Engineer: The target is the PLAT domain of a polycystin-1-related protein from Acropora millepora: SRFQLSVQTGHWFGAGTSADVYLILHDNDVVSHPVELKYVGKPLFQRSSCDVFLLSFPKNLIRNISKIHVWHDNKGDYPSWFLERITIKNVQTGERWVFECNRWLAVDEGNGKVECELF

The starting minibinder has 75 residues: MKTYNFKIGAKSKNPNIPPEQIPLDPIEKEELSEEEIEEIAEKKFEEGVKIFKEYLKKKYPEEEFDYEVVVIEQN

Modelled complex:
């Protein structure tokens, strides 16, 4: 399956993150391996940015996203991240899921966690 | 021109063993079709898994691993 992920970072000062960001896709009992959301030579997850990733999983059977688990490794000078939402589109079927977050993933903000599960 | 990045992950059912990933050589090409991406990813998976299995067998000789390839496209 081939998915387009759109990751919207908040527009507060400090909303962007220096940390590496990872996610896992769930189709009920079918679970992807962790995927690092990274591009070479491109700054990612900046304040107010919408970062778009095209992911292909040629071997697995994930078709319908029931939840996602997203986290970051809290590294670098500015690790706190305000995640607004992640939108996922199956580019083959046109199906679309919106995972609202609207909270800090940070050790010193919000609930103090750098990870969340979104349904 | 797009860059197609490939990674192979290995995950064990044993929760004490962290998942591992290795990157494979990227491909830089004009936009590929879905079928072309799948064909290239399959070849890279088959070749990469052989090497990964040999490494993990030496490191964790008693463990079985599940393997997955992911392709990340970058403009």
């Amino acid at each position: 399956s081939r998915f387009q992920l759109s990751v919207q970072t908040g527009h507060w000062f400090g909303a962007g993150t220096s940390a590496d960001v990872y996610l896992i896709l769930h189709d009920n009992d079918v679970v992807s391996h962790p995927v690092e959301l990274k591009y070479v030579g491109k700054p990612l997850f900046q304040r107010s940015s919408c970062d778009v990733f095209l992911l292909s999983f040629p071997k697995n059977l994930i078709r319908n996203i029931s939840k996602i688990h997203v986290w970051h490794d809290n590294k670098g000078d500015y690790p706190s991240w305000f995640l607004e939402r992640i939108t996922i589109k199956n580019v083959q079927t046109g199906e679309r899921w919106v995972f609202e977050c609207n909270r800090w993933l940070a050790v010193d903000e919000g609930n103090g966690k750098v990870e969340c599960e979104l349904f | 021109m797009k860059t197609y990045n490939f990674k192979i992950g290995a995950k064990s059912k044993n929760p004490n063993i962290p998942p591992e990933q290795i990157p494979l050589d990227p491909i830089e090409k004009e936009e590929l079709s879905e079928e072309e991406i799948e064909e290239i990813a399959e070849k890279k998976f088959e070749e990469g898994v052989k090497i990964f299995k040999e490494y993990l067998k030496k490191k964790y000789p008693e463990e079985e691993f599940d393997y997955e390839v992911v392709v990340i496209e970058q403009n």

Where does it sit?

Analyst: Its fourth strand pairs with the backbone of target Leu54 and Ser56, its helix lies over target Pro58, and several side chains reach the target loop around His33 and Tyr39. All structures and outcomes here are computed predictions, not measurements. Residues are the binder's unless marked as the target's, and each candidate is built on and compared with the incumbent, the best design so far.

Engineer: What about leucine in place of Gly9, which grazes target His33, and valine in place of Gln74, which contacts target Tyr39 and hydrogen-bonds to target Val40's backbone?

Analyst: Predicted affinity is far lower, with no reliable pose. Either crowding at position 9 or losing that hydrogen bond could be responsible.

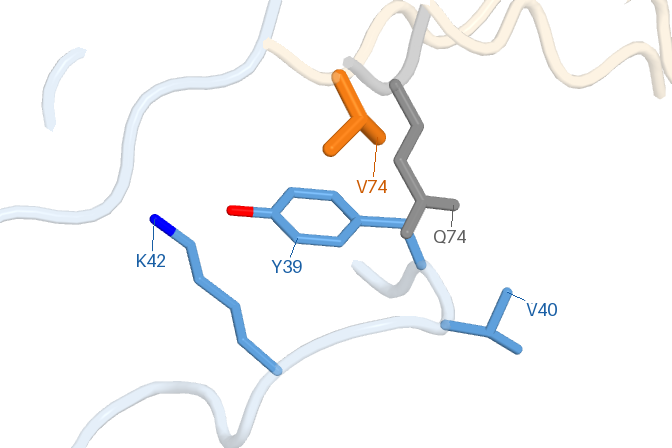
Valine in place of Gln74 near target Tyr39 and Val40, with the old side chain gray, the new orange and target residues blue. Dashes in these pictures mark polar contacts in a single prediction; the text counts only contacts that most of the models share.

Engineer: And asparagine in place of that same Gln74, with lysine in place of Glu38, which skims target Pro58 and Gln92?

Analyst: That ranks far worse and cannot be placed confidently. Asparagine may be too short to reach target Val40, though lysine could also be responsible.

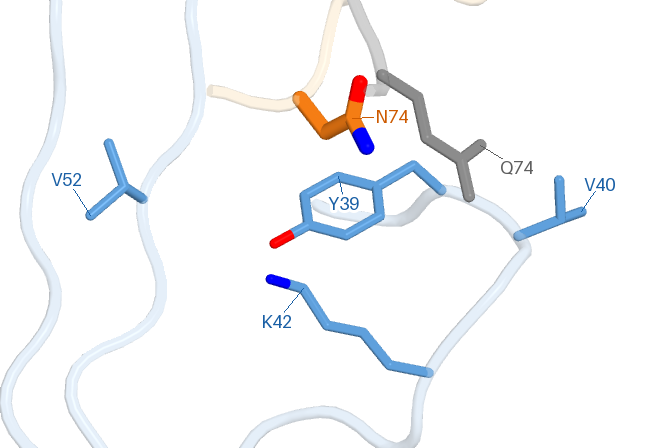
Asparagine in place of Gln74, near target Tyr39 and Val40.

Engineer: Proline in place of Lys7, which salt-bridges target Glu36, and serine in place of Ile22, which lacks a steady contact?

Analyst: Predicted affinity is about unchanged, and the incumbent stays. The pose differs: Pro7 meets target Tyr39, Leu44 and Phe53, while Ser22's backbone hydrogen-bonds to target Tyr39, perhaps offsetting the lost bridge.

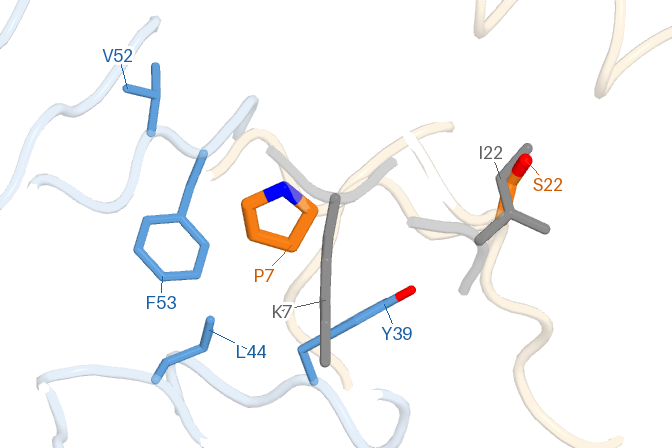
Pro7 and Ser22 near target Tyr39, Leu44 and Phe53, with the old binder overlaid on the new pose.

Engineer: Aspartate in place of Val71, which pairs with target Ser56 and touches target Pro58, plus isoleucine in place of Gln74, beside target Tyr39?

Analyst: A far poorer predicted binder, without a dependable pose. Burying a charge along the paired strand may be costly, but Gln74 changes too.

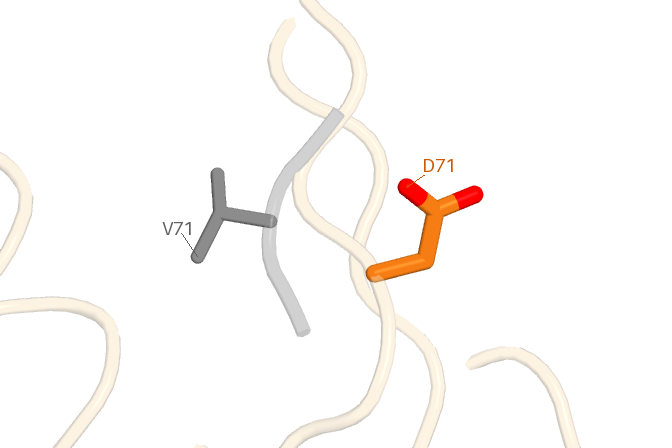
Aspartate in place of Val71, with the old binder overlaid on the new pose.

Engineer: Leucine in place of both Gly9, by target His33, and Ile37, a helix residue brushing target Arg2 and Ser56?

Analyst: A large predicted loss, with no trustworthy placement. Leu9 recurs, suggesting limited room there.

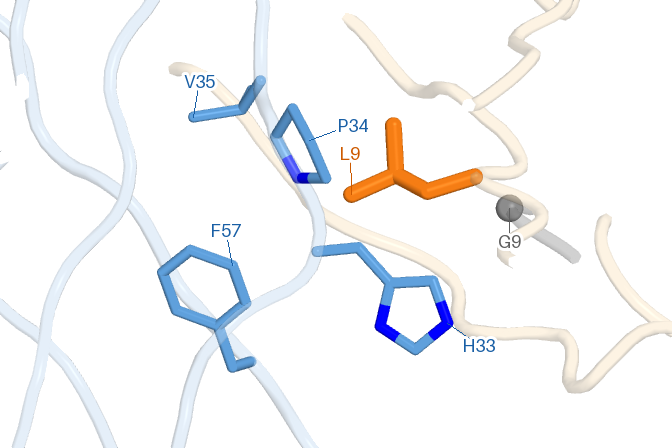
Leucine in place of Gly9, near target His33, Pro34 and Val35.

Engineer: Isoleucine in place of Val69, against target Pro58 and Lys59, and serine in place of Val70, against target Val35 and Phe57?

Analyst: This ranks better and becomes the incumbent. Ile69 keeps the same partners, while Ser70 retains only target Phe57. The contacts don't explain the gain.

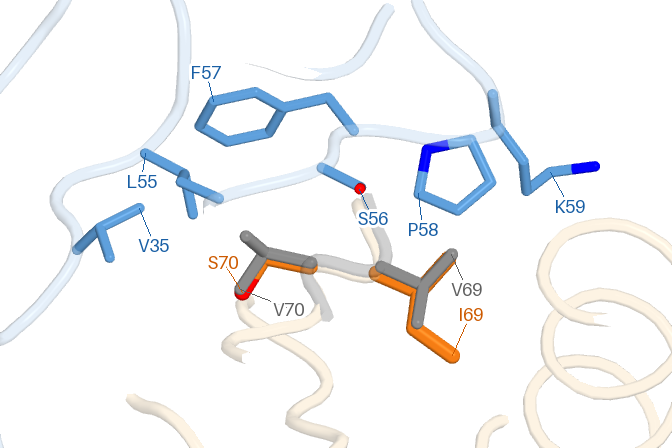
Isoleucine and serine in place of Val69 and Val70, near target Phe57, Pro58 and Lys59.

Engineer: Tyrosine in place of Glu38, just reaching target Pro58, and asparagine in place of Ser70, on target Phe57?

Analyst: Predicted affinity is slightly higher, and both carry forward. Tyr38 rests on target Pro58 and hydrogen-bonds to target Ser1's backbone, while Asn70 adds target Val35 and Leu55. Broader packing may just outweigh the loss of Glu42's salt bridge to target Lys59.

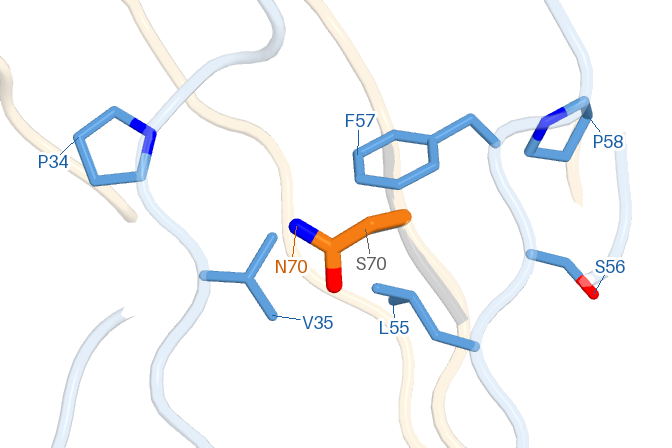
Asparagine in place of Ser70, near target Val35, Leu55 and Phe57.

Engineer: Tryptophan in place of Lys2, on the first strand near target Arg2, and leucine in place of Ala41, on the helix against target Pro58?

Analyst: This is predicted to bind more tightly and becomes the incumbent. Trp2 covers target Leu54, Leu41 meets target Ser56, and Tyr38 gains target Arg2, Lys59 and Gln92. Relieved charge repulsion and added nonpolar packing plausibly help, though neither substitution is isolated.

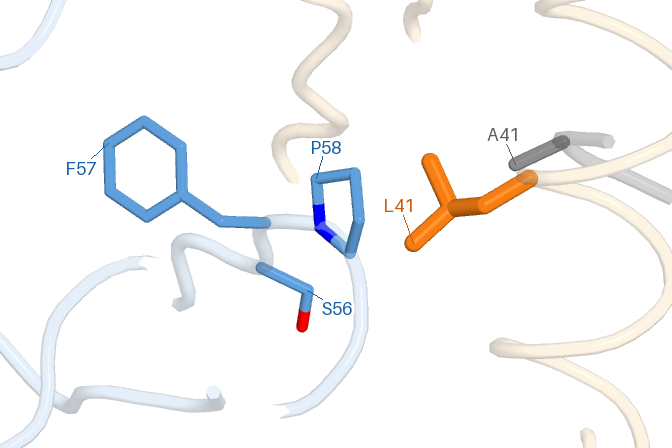
Leucine in place of Ala41, near target Ser56 and Pro58.

Engineer: Isoleucine in place of Trp2, on target Leu54, and valine in place of Glu73, which pairs with that leucine and salt-bridges target Arg2?

Analyst: It ranks far worse, and its pose is uncertain. Removing the ring, the salt bridge or both probably loosens this end of the interface.

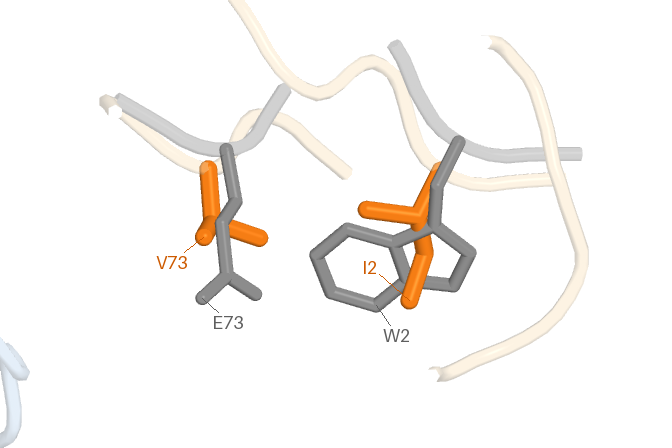
Isoleucine and valine in place of Trp2 and Glu73, with the old binder overlaid on the new pose.

Engineer: Lysine in place of Tyr38, which reaches target Ser1, Arg2, Pro58, Lys59 and Gln92, and alanine in place of Leu41, on target Ser56?

Analyst: Predicted affinity is much lower. Ala41 returns to target Pro58, which Lys38 only brushes. Lysine probably cannot replace the ring's packing, and nearby positive charges may repel it.

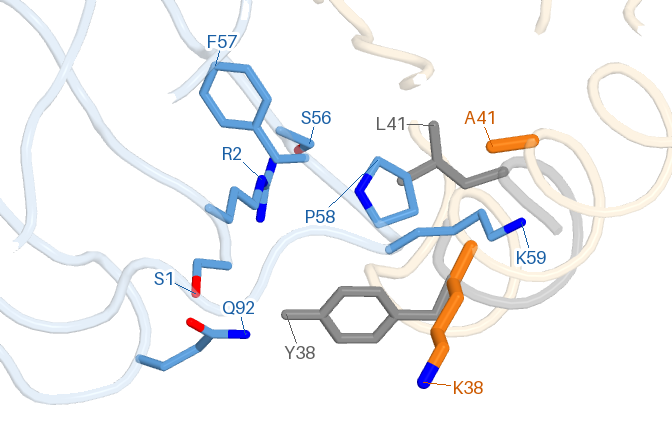
Lysine and alanine in place of Tyr38 and Leu41, near target Arg2, Ser56 and Pro58.

Engineer: Serine in place of Leu41, on target Ser56, and isoleucine in place of Glu73, the partner of target Arg2?

Analyst: The predicted loss is large. Ile73 keeps the backbone pairing but loses the salt bridge, Ser41 touches target Pro58, and Trp2 leaves target Leu54. Strand pairing alone seems insufficient, even with Glu34 now bridging to target Arg2.

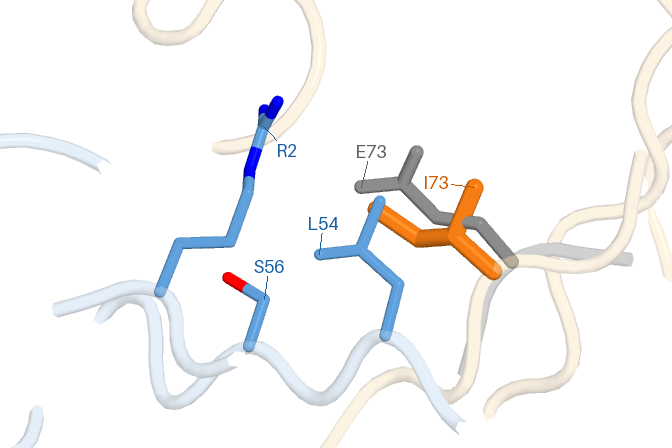
Isoleucine in place of Glu73, near target Arg2 and Leu54.

Engineer: Histidine in place of Leu41, on target Ser56, with leucine in place of Gly9, by target His33?

Analyst: It is predicted to bind far more weakly, with no settled pose. Leu9 has accompanied such losses before, so histidine's share is unclear.

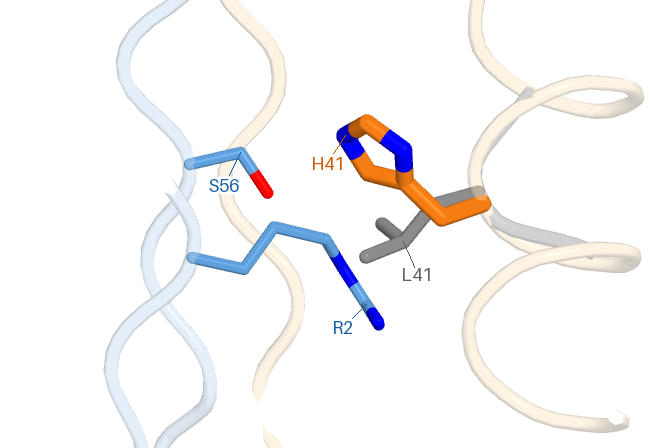
Histidine in place of Leu41 near target Arg2 and Ser56, with the old binder overlaid on the new pose.

Engineer: Proline in place of Lys7, the partner of target Glu36, and arginine in place of Lys11, against target His33?

Analyst: That ranks far worse, with no reliable placement. Proline was tolerated earlier in another pose, so either Arg11 or the changed surrounding sequence may matter.

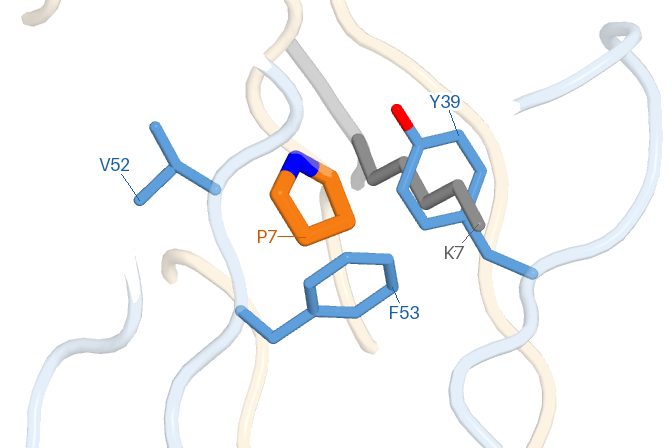
Proline in place of Lys7 near target Tyr39 and Phe53, with the old binder overlaid on the new pose.

Engineer: Glutamine in place of Asn70, on target Leu55 and Phe57, and asparagine in place of Val71, paired with target Ser56?

Analyst: A poorer predicted binder. The pairing survives, and Gln70 trades target Leu55 for hydrogen bonds to the backbone of target His33 and Pro34. Tyr38 leaves target Pro58. Lost packing, or asparagine's weaker strand preference than valine's, may outweigh the new bonds.

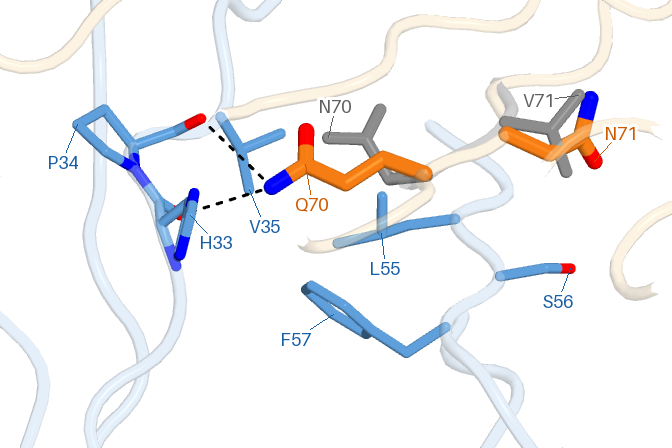
Glutamine and asparagine in place of Asn70 and Val71, near target His33, Ser56 and Phe57.

Engineer: Asparagine in place of both Gln21, hydrogen-bonded to target Pro34's backbone, and Glu68, which bonds to target His33's backbone and touches target Ser32, Phe57 and Leu61?

Analyst: Predicted affinity is far lower. Both hydrogen bonds vanish, and Asn68 touches only target His33. The shorter side chains probably lack the reach.

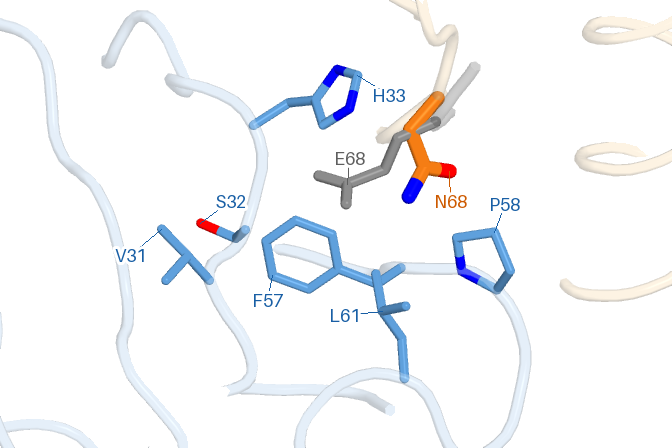
Asparagine in place of Glu68, near target Ser32, His33 and Leu61.

Engineer: Threonine in place of Tyr38, over target Pro58, and valine in place of Glu68, at target His33?

Analyst: A large predicted loss, without a credible pose. These short, branched residues likely cannot span the gaps their predecessors filled.

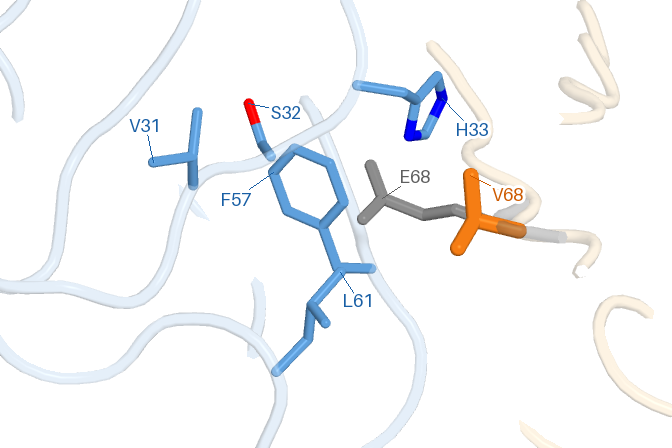
Valine in place of Glu68, near target His33, Phe57 and Leu61.

Engineer: Threonine in place of Ala10, which grazes target His33, and histidine in place of Glu68, bonded to that same residue?

Analyst: This ranks far worse. Thr10 makes no steady contact, and His68 touches target His33 without the hydrogen bond, again suggesting that glutamate's carboxylate matters.

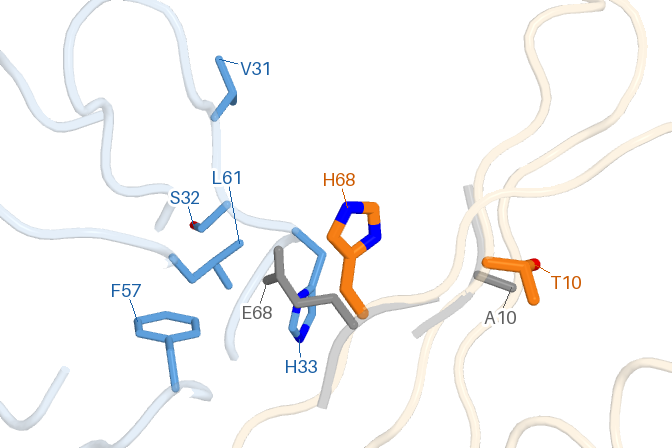
Threonine and histidine in place of Ala10 and Glu68, near target Ser32 and His33.

Engineer: Methionine in place of Trp2, on target Leu54, and lysine in place of Gln21, bonded to target Pro34?

Analyst: It is a far poorer predicted binder. Lys21 keeps the bond, but Met2 has no steady contact, and Tyr38 leaves target Arg2 and Pro58. That points toward the missing tryptophan without isolating it.

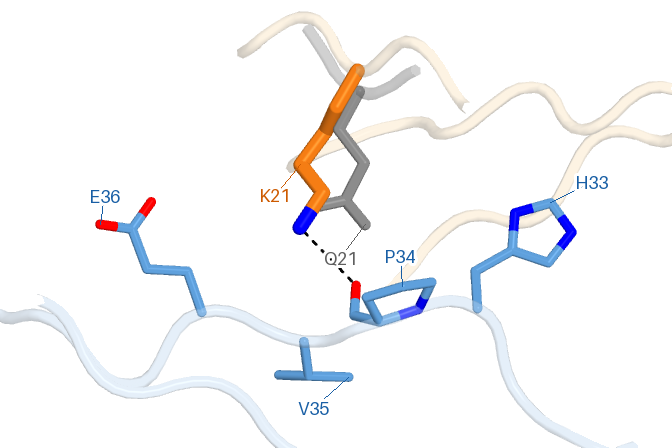
Lysine in place of Gln21, near target Pro34 and Glu36.

Engineer: Which design is best overall?

Analyst: The one carrying Trp2, Tyr38, Leu41, Ile69 and Asn70, which ranks far better than the start and has a confidently predicted interface: MWTYNFKIGAKSKNPNIPPEQIPLDPIEKEELSEEEIYEILEKKFEEGVKIFKEYLKKKYPEEEFDYEINVIEQN

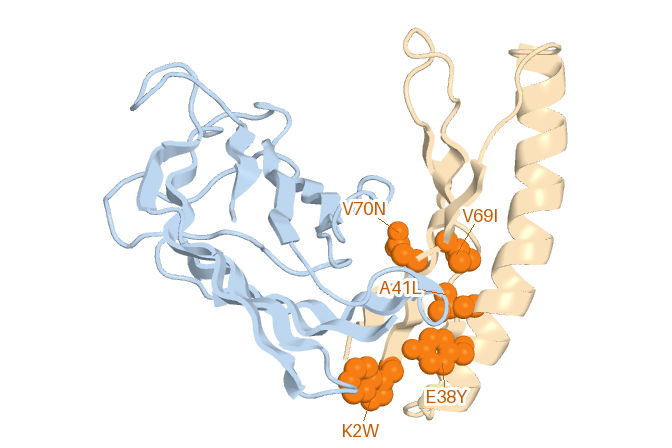
The final complex, with the target pale blue, the binder pale orange and changed side chains as orange spheres.

Engineer: What does this target want from a binder?

Analyst: The predictions favor a strand paired with target Ser56 and Leu54 through Val71 and Glu73, with the glutamate also countering target Arg2. Alongside, they favor nonpolar Ile69 and compact Asn70. They prefer aromatic rings at positions 2 and 38, over target Leu54 and Pro58, and leucine at 41. Gln21, Glu68 and Gln74 supply polar side chains long enough to reach the target's loop backbone.

They disfavor leucine at 9, lysine at 2 or 38 near target Arg2, polar replacements for Val71, and shorter or nonpolar residues at 68, 73 and 74. Because the substitutions come in pairs, each single-position preference remains an inference.